# A nanobody against an anti-anti-sigma factor

Our starting design was a nanobody whose CDR loops and neighbouring framework lay against a helical face of an anti-anti-sigma factor from Streptomycetaceae.

Target sequence: MSQVSFAVRRGGGGAGPVVLALTGDIDRDESVVLAEAAASVGEGDRDLRVDLSGVRFMDSSGLHFLVALRNEAEARGARFSLSGVRPQAARLVRLVGLEDFLGLPPETRSA

Starting nanobody: DVQLQASGGGSVQAGGSLRLSCVASQNLSSSYMMGWYRQVPGSQRERVALILLGTAVYAGSVEGRFTISRDNAKNSIYLQMNNLKPEDSAVYYCRAININDYWGQGTQVTVSS

Structure prediction before any mutation:
């Protein structure tokens, strides 16, 4: 059974986005860690970038987590973005049609 | 296996309303993402609305006009479609997704101007 962990970077002087980096596999058994991650970035006025470069697998709980973070950021007037999305997570996002909503970068042939 | 039965489609003039229903043949856990997708001939199915763990997400073209809801006690989801436009004409499919991926057979919505 895989575990997920997170790290938060806020940048010196309060400039730039808050970066939430996730590492490991995300499924519904990880709800406590994901709740802690959400709480750690759920306040303030800075934009949020979620770095998924360490995430090899996620399921619908992972998608829900990303949707919740995006909605919370939008509600406080901040921008939400993703980086480092690996193939399995990208396929899941596209499978359900959330690529535009979550801001998934074009796979390979983007302009 | 789970079977999804969509109903409620029909013909309506622009500006009208329709309510789609989708019933699952058995109880689905809350981990299932459930939603409505639509397809016009010659195109891929596109997401109209999706519920994941009680949170709804809409396509931009329907936001403010359509409302998805889920009634777990009845194993059902619904799509309330208001202020319908000709471009909403399509076959609408309900879908349930977790490890498994189930589709309903679709219901035709036709909006005439």
């Amino acid at each position: 059974m895989s575990q997920v962990s997170f790290a938060v970077r806020r940048g010196g002087g309060g400039a730039g986005p808050v970066v939430l980096a996730l590492t490991g596999d995300i499924d519904r058994d990880e709800s406590v860690v994901l709740a802690e991650a959400a709480a750690s970035v759920g306040e303030g006025d800075r934009d949020l970038r979620v770095d998924l470069s360490g995430v090899r697998f996620m399921d619908s709980s992972g998608l829900h987590f990303l949707v919740a973070l995006r909605n919370e950021a939008e509600a406080r007037g901040a921008r939400f973005s993703l980086s480092g999305v690996r193939p399995q997570a990208a396929r899941l996002v596209r499978l359900v049609g959330l690529e535009d909503f979550l801001g998934l970068p074009p796979e390979t042939r983007s302009a | 296996d789970v079977q999804l039965q969509a109903s409620g489609g029909g013909s309506v003039q622009a500006g009208g309303s329709l309510r789609l229903s989708c019933v699952a043949s058995q109880n689905l856990s809350s981990s299932y993402m459930m939603g409505w997708y639509r397809q016009v001939p010659g195109s891929q199915r596109e997401r109209v609305a999706l519920i994941l763990l009680g949170t709804a997400v809409y396509a931009g073209s329907v936001e403010g006009r359509f409302t998805i809801s889920r009634d777990n006690a009845k194993n059902s989801i619904y799509l309330q479609m208001n202020n319908l436009k000709p471009e909403d004409s399509a076959v609408y499919y309900c879908r349930a997704i977790n490890i498994n991926d189930y589709w309903g057979q679709g219901t035709q919505v036709t909006v005439s101007s």

Numbering runs sequentially along each chain, not by an antibody scheme. All structures and outcomes here were computed rather than measured, so real binding may differ.

The binder's Met33, Leu50, Leu52, Val57 and Ile97 covered a hydrophobic patch formed by the target's Leu63, Val67, Val96, Leu98 and Phe101. Binder residues Tyr37, Arg47 and Arg95 hydrogen-bonded to the target backbone, while CDR1 reached the target's Ser60 and CDR2 its His64. Each candidate was compared with its parent, the best design up to that point.

## CDR2 and the base of CDR3

We begin with the binder's Leu52 to Ala and Arg95 to Tyr. The leucine had rested on the target's Leu63 and His64, and the arginine had bonded to the backbone of target Leu95. For this variant, predicted affinity declined. No reliable pose emerged, though lost packing and a lost hydrogen bond were both plausible causes.

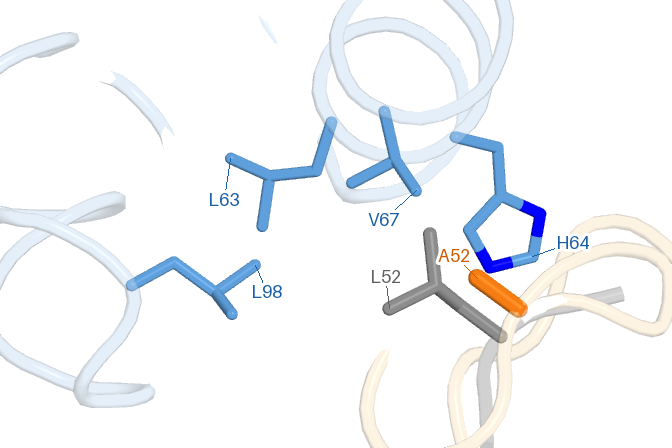
Leu52 to Ala beside target Leu63, His64, Val67 and Leu98, with the old side chain gray, the new one orange and target residues blue. Only one of the repeated predictions is pictured each time, with dashes for its possible hydrogen bonds; only those that persist from model to model count as bonds in the text.

Next came Leu50 to Met and Leu53 to Met, replacing leucines that touched the target's Val96 and Leu98, and its His64, respectively. Following these changes, predicted binding was greatly reduced. The binder's placement was uncertain, so contacts could not explain why such mild substitutions cost so much.

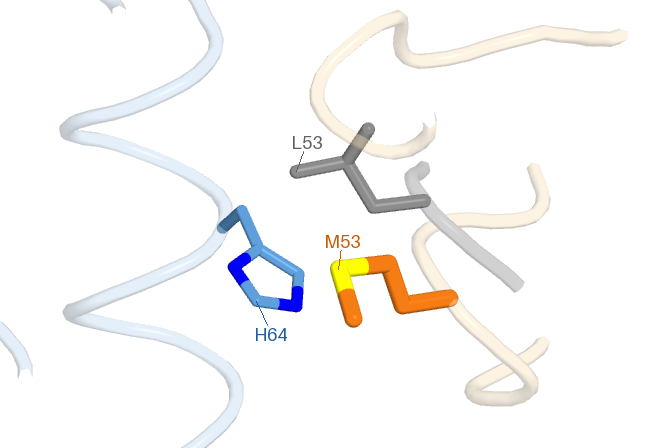
Leu53 to Met beside target His64.

Another candidate combined Leu53 to Glu, against the target's His64, with Arg95 to Lys, at the backbone bond to target Leu95. Here predicted binding improved, and this became the parent. Both contacts survived. Glutamate may have suited the polar surroundings of His64 better than leucine, but neither change was tested alone.

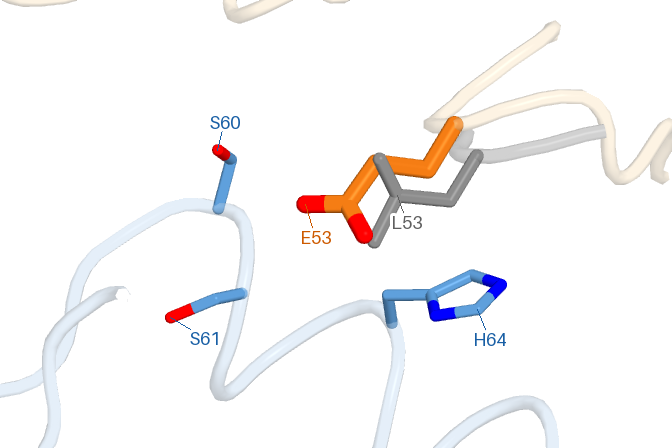
Leu53 to Glu beside target Ser60, Ser61 and His64.

Leu52 to Val and Lys95 to Thr then shortened the side chains meeting the target's His64 and Leu95 backbone. Introducing them lowered predicted binding. Val52 touched target Leu63 and His64, and the binder's Glu53 gained a hydrogen bond to target Ser60, but Thr95 had no lasting contact. Threonine was probably too short to reach the backbone.

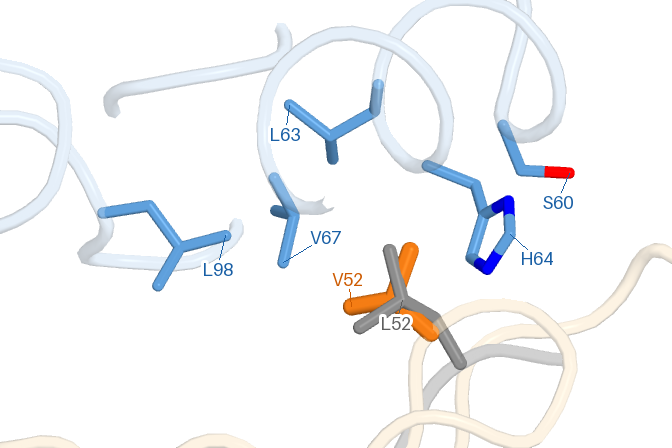
Leu52 to Val among target Ser60, Leu63, His64, Val67 and Leu98.

Consider Leu50 to Asp, over the target's Val96 and Leu98, together with Glu53 to Tyr, against its His64. This pair severely impaired predicted binding and left no trustworthy pose. Burying a carboxylate against hydrophobic side chains is generally costly, although the tyrosine may have contributed.

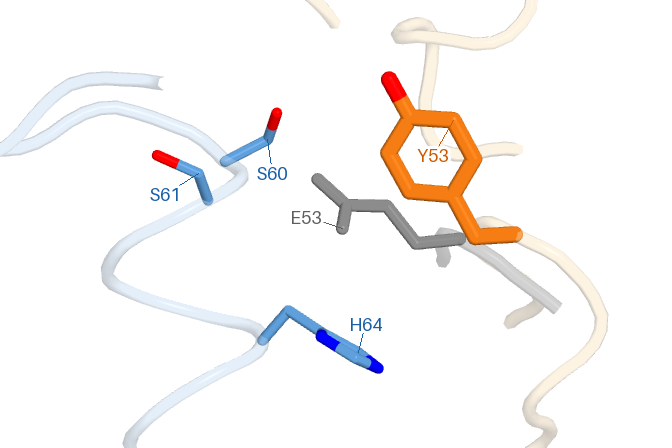
Glu53 to Tyr, laid onto the parent's pose, beside target Ser60, Ser61 and His64.

## The hydrophobic patch

Leu50 to Ile was a lone change at that same contact with target Val96 and Leu98. For this variant, predicted affinity improved, and it became the parent. Ile50 touched only Leu98, but the binder's Met33 now reached target Leu92, and its Ile99 made a backbone hydrogen bond to target Arg91. Branching nearer the backbone may have let the neighbouring loops settle more closely.

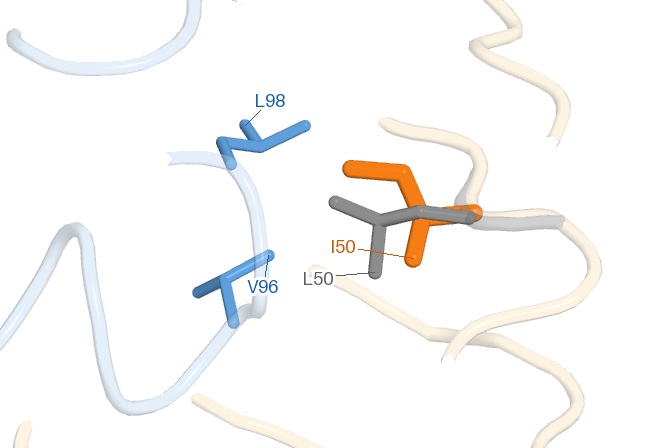
Leu50 to Ile beside target Val96 and Leu98.

The opposite swap, Ile97 to Leu, altered a CDR3 residue lying on the target's Leu95 and Val96. Following it, predicted binding was reduced. The leucine kept those contacts, yet the binder's Met33 lost target Ser60, Leu63 and Leu92. The different shape apparently disturbed a neighbour's packing.

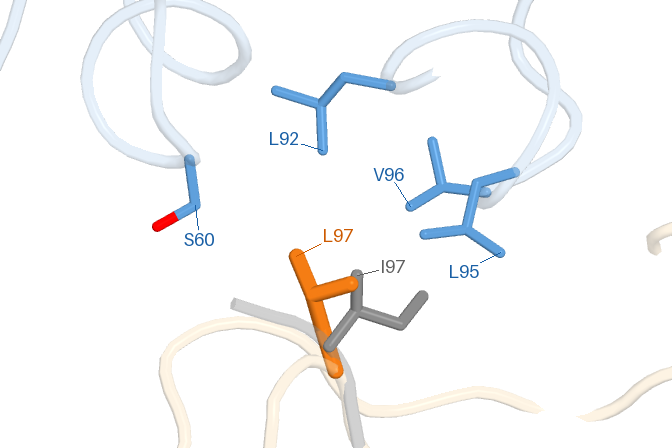
Ile97 to Leu among target Ser60, Leu92, Leu95 and Val96.

Then came Val57 to Arg and Asp101 to Pro. The valine had nestled against the target's Val67, Leu98 and Phe101, and the aspartate against its Leu95. Predicted binding suffered badly, with no dependable pose. A long, charged arginine was probably ill suited to that greasy spot, and proline could have distorted CDR3.

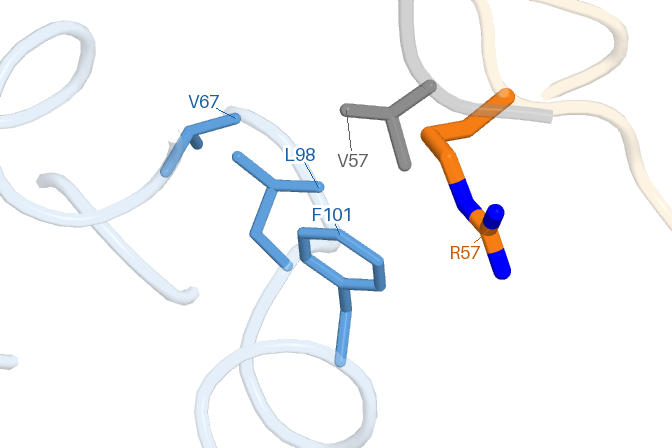
Val57 to Arg beside target Val67, Leu98 and Phe101.

Met33 to Arg came with Leu52 to Phe. The methionine had spanned the target's Ser60, Leu63, Leu92 and Val96, while the leucine met its His64. Introducing both sharply lowered predicted binding. The binder could not be placed with confidence, so buried charge and crowding by the ring remained only possible explanations.

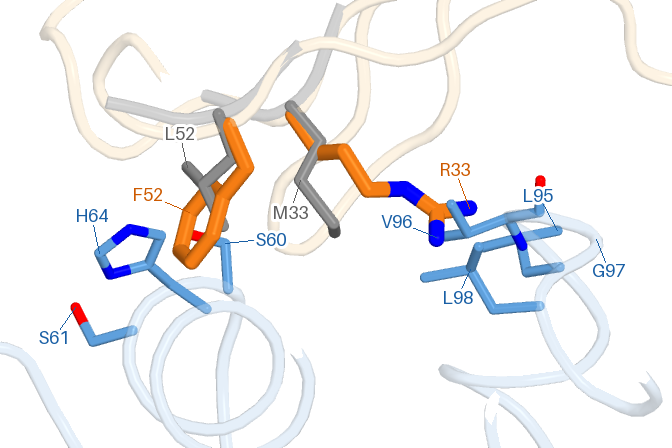
Met33 to Arg and Leu52 to Phe, laid onto the parent's pose, near target Ser60, His64, Val96 and Leu98.

## CDR1 and the rim

Let us turn to Ser31 to Arg and Asn100 to Leu. The serine's backbone had bonded to target Ser60, and the asparagine had grazed target Arg91. Together the changes greatly impaired predicted binding. Arg31 only brushed the target's Arg28 and Ser60, Leu100 found no stable partner, and the binder's Ile99 lost its bond to Arg91. Repulsion between the binder's new arginine and Arg28 may have played a part.

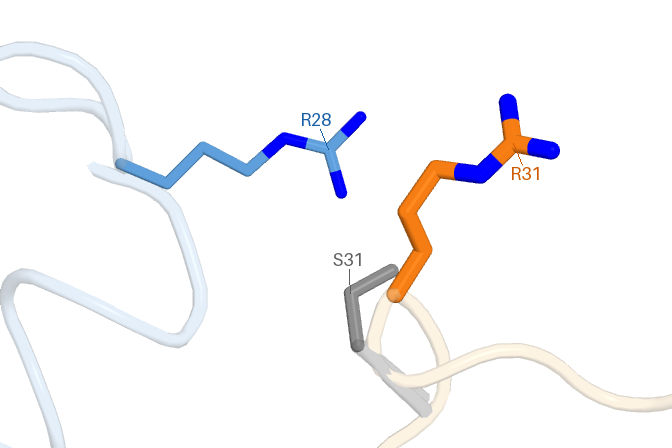
Ser31 to Arg near target Arg28, with the parent laid onto the new pose.

Ser31 to Tyr changed the same Ser60-bonded position on its own. For this variant, predicted affinity held about steady, and the parent was retained. Tyr31 kept the backbone bond, which needs no particular side chain, and leaned on target Arg28. The binder's Asn100 gained a hydrogen bond to target Arg91 while its Met33 lost target Leu92, perhaps an even trade.

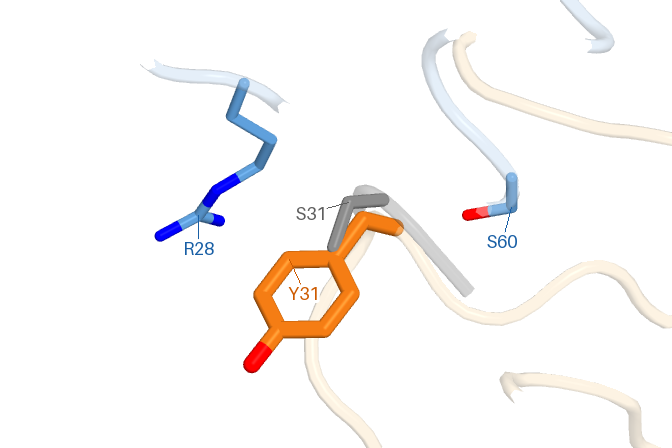
Ser31 to Tyr beside target Arg28 and Ser60.

Thr55 to Lys and Ile99 to Asp replaced residues hydrogen-bonded to the target's His64 and Arg91, respectively. Following these changes, predicted binding was reduced. Lys55 merely skimmed target Asn71, and Asp99 sat close to target Asp59. Both the missing bonds and the pairing of negative charges probably hurt.

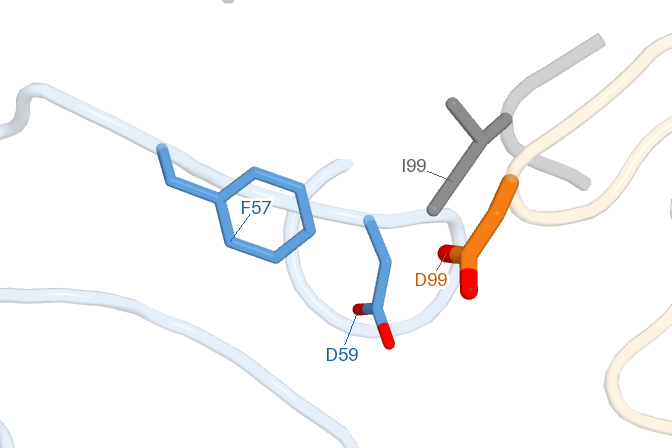
Ile99 to Asp near target Phe57 and Asp59.

The next candidate paired Ser30 to Tyr, where the binder had scarcely reached target Arg28, with Ile50 to Trp, over target Leu98. Predicted binding suffered heavily, and no convincing pose was found. Tryptophan was plausibly too large for the space, though its effect was not isolated.

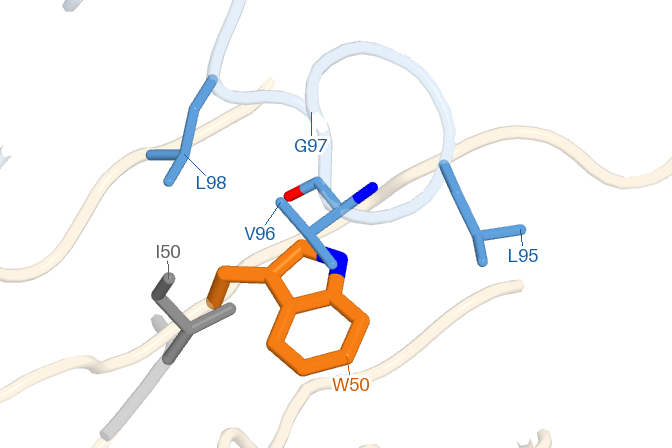
Ile50 to Trp beside target Leu95, Val96, Gly97 and Leu98.

Ser31 to Asp and Leu52 to Ile revisited the contacts with the target's Ser60 and His64. Introducing them raised predicted binding, giving a new parent. Asp31 exchanged the backbone bond for a salt bridge with target Arg28, and Ile52 touched target Leu63 as well as His64. The binder's Glu53 gained contacts with target Ser60 and Ser61, while its Met33 lost target Leu92 and its Ile50 lost target Leu98. Complementary charge and a snugger CDR2 may have outweighed those losses.

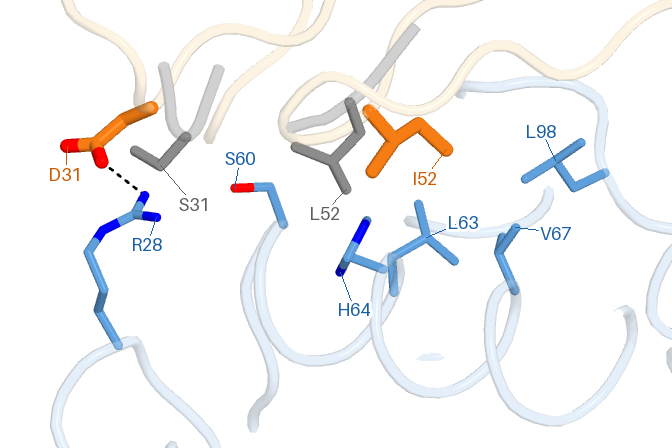
Ser31 to Asp and Leu52 to Ile among target Arg28, Ser60, Leu63 and His64.

## Around the target's Arg28, Ser60 and His64

Now take Met33 to Gln with Glu53 to Tyr. The methionine had covered target Ser60, Leu63 and Val96. The glutamate had formed a salt bridge with target Arg28, bonded to Ser60 and lain against Ser61 and His64. The pair strongly impaired predicted binding. Gln33 retained only Ser60, Tyr53 kept its packing without the polar bonds, and the binder's Val57 lost target Val67. Thinner coverage of the hydrophobic patch was a likely cause.

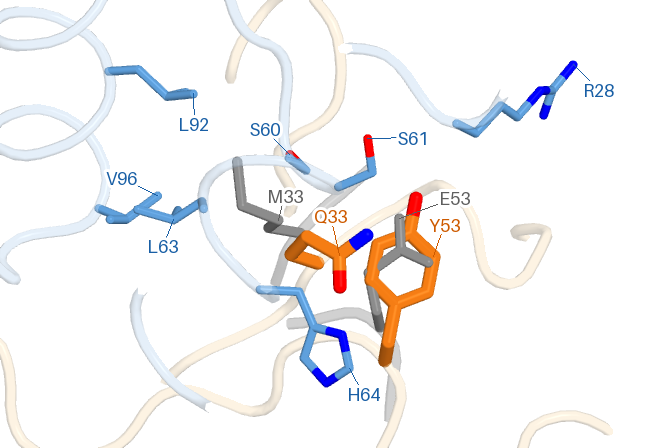
Met33 to Gln and Glu53 to Tyr among target Arg28, Ser60, Leu63, His64 and Val96.

Glu53 to Arg reversed the charge facing target Arg28. For this variant, predicted affinity was essentially unchanged, and the parent stayed. Arg53 lacked the salt bridge but still bonded to target Ser60 and rested on His64. A long polar side chain therefore seemed to matter more here than the sign of its charge.

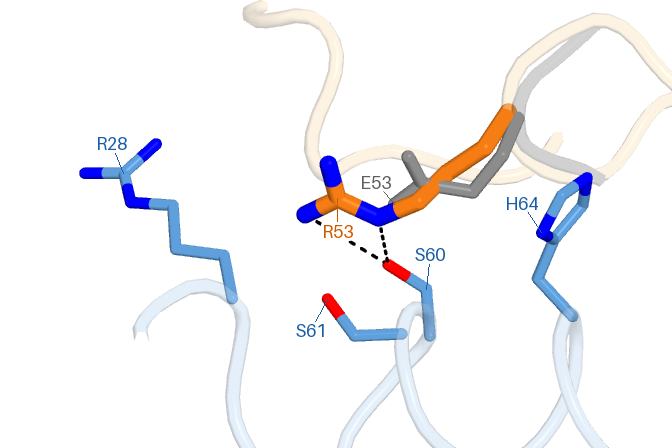
Glu53 to Arg beside target Arg28, Ser60, Ser61 and His64.

Thr55 to Ser and Asn98 to Glu altered a hydrogen-bond partner of target His64 and a faint contact with target Leu92. Following these changes, predicted binding was much reduced. Ser55 hardly reached His64, Glu98 made no persistent contact, and the binder's Ile99 lost its bond to target Arg91. Threonine's methyl group may have helped position its hydroxyl, but a shift in CDR3 could equally have been responsible.

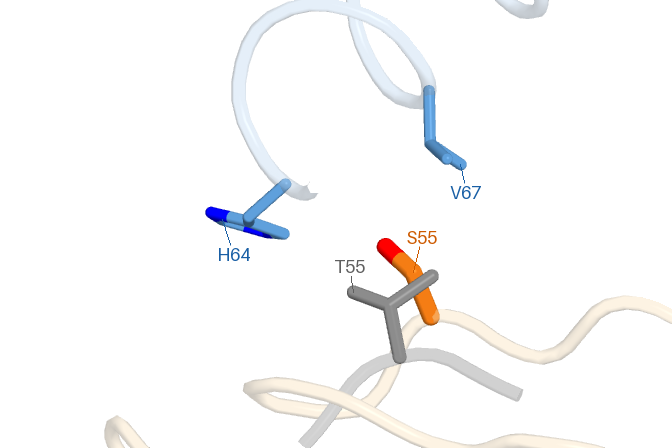
Thr55 to Ser beside target His64 and Val67.

Asp31 to Tyr replaced a salt-bridge partner of target Arg28. Predicted binding suffered. Tyr31 lay on Arg28 and restored the backbone bond to target Ser60, and the binder's Ile50, Asn98 and Ile99 gained contacts. However, its Glu53 lost its links to target Arg28, Ser60 and Ser61. Since tyrosine had earlier matched serine, this suggested that aspartate offered something neither did, probably its charge.

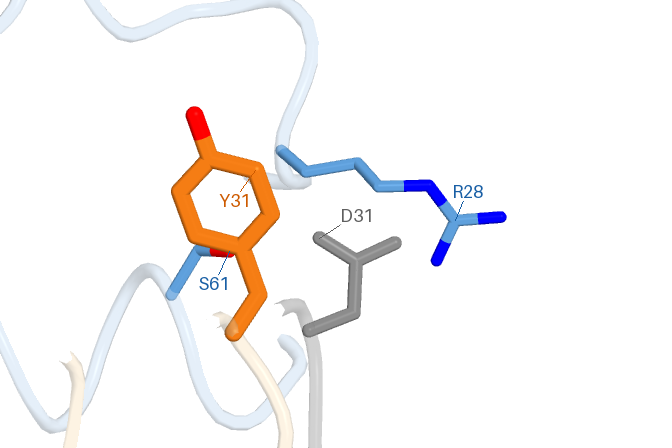
Asp31 to Tyr near target Arg28 and Ser61, with the parent laid onto the new pose.

## The whole interface

The best design carried Ser31 to Asp, Leu50 to Ile, Leu52 to Ile, Leu53 to Glu and Arg95 to Lys. It was predicted to bind far better than the starting nanobody, with a confidently modelled interface.

Final nanobody: DVQLQASGGGSVQAGGSLRLSCVASQNLSSDYMMGWYRQVPGSQRERVAIIIEGTAVYAGSVEGRFTISRDNAKNSIYLQMNNLKPEDSAVYYCKAININDYWGQGTQVTVSS

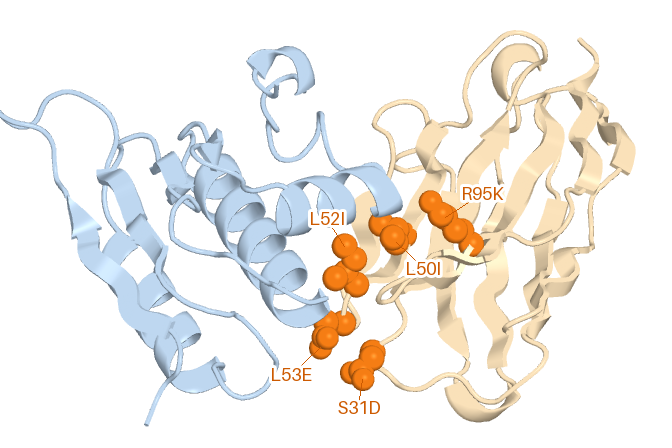
The final complex, with the target pale blue, the binder pale orange and side chains that differ from the start as orange spheres.

So what did this target want? The predictions favored moderately sized hydrophobic side chains over its Leu63, Val67, Val96, Leu98 and Phe101: the binder's Met33, Ile50, Ile52, Val57 and Ile97. Shape mattered, with isoleucine preferred to leucine at binder positions 50 and 97.

Around that core, they favored Asp31 facing the target's Arg28, a long polar residue at binder position 53 near its Ser60, and Thr55 bonding to its His64. The binder's Lys95 and Ile99 held bonds to target Leu95 and Arg91. Framework Tyr37 and Arg47 also bonded to the target backbone, but were never varied.

The predictions argued against charged, polar or bulky replacements over the hydrophobic patch, a short side chain at binder position 95, arginine at 31 and aspartate at 99. Those cautions came from paired changes, so each is less certain than the preferences that single changes revealed.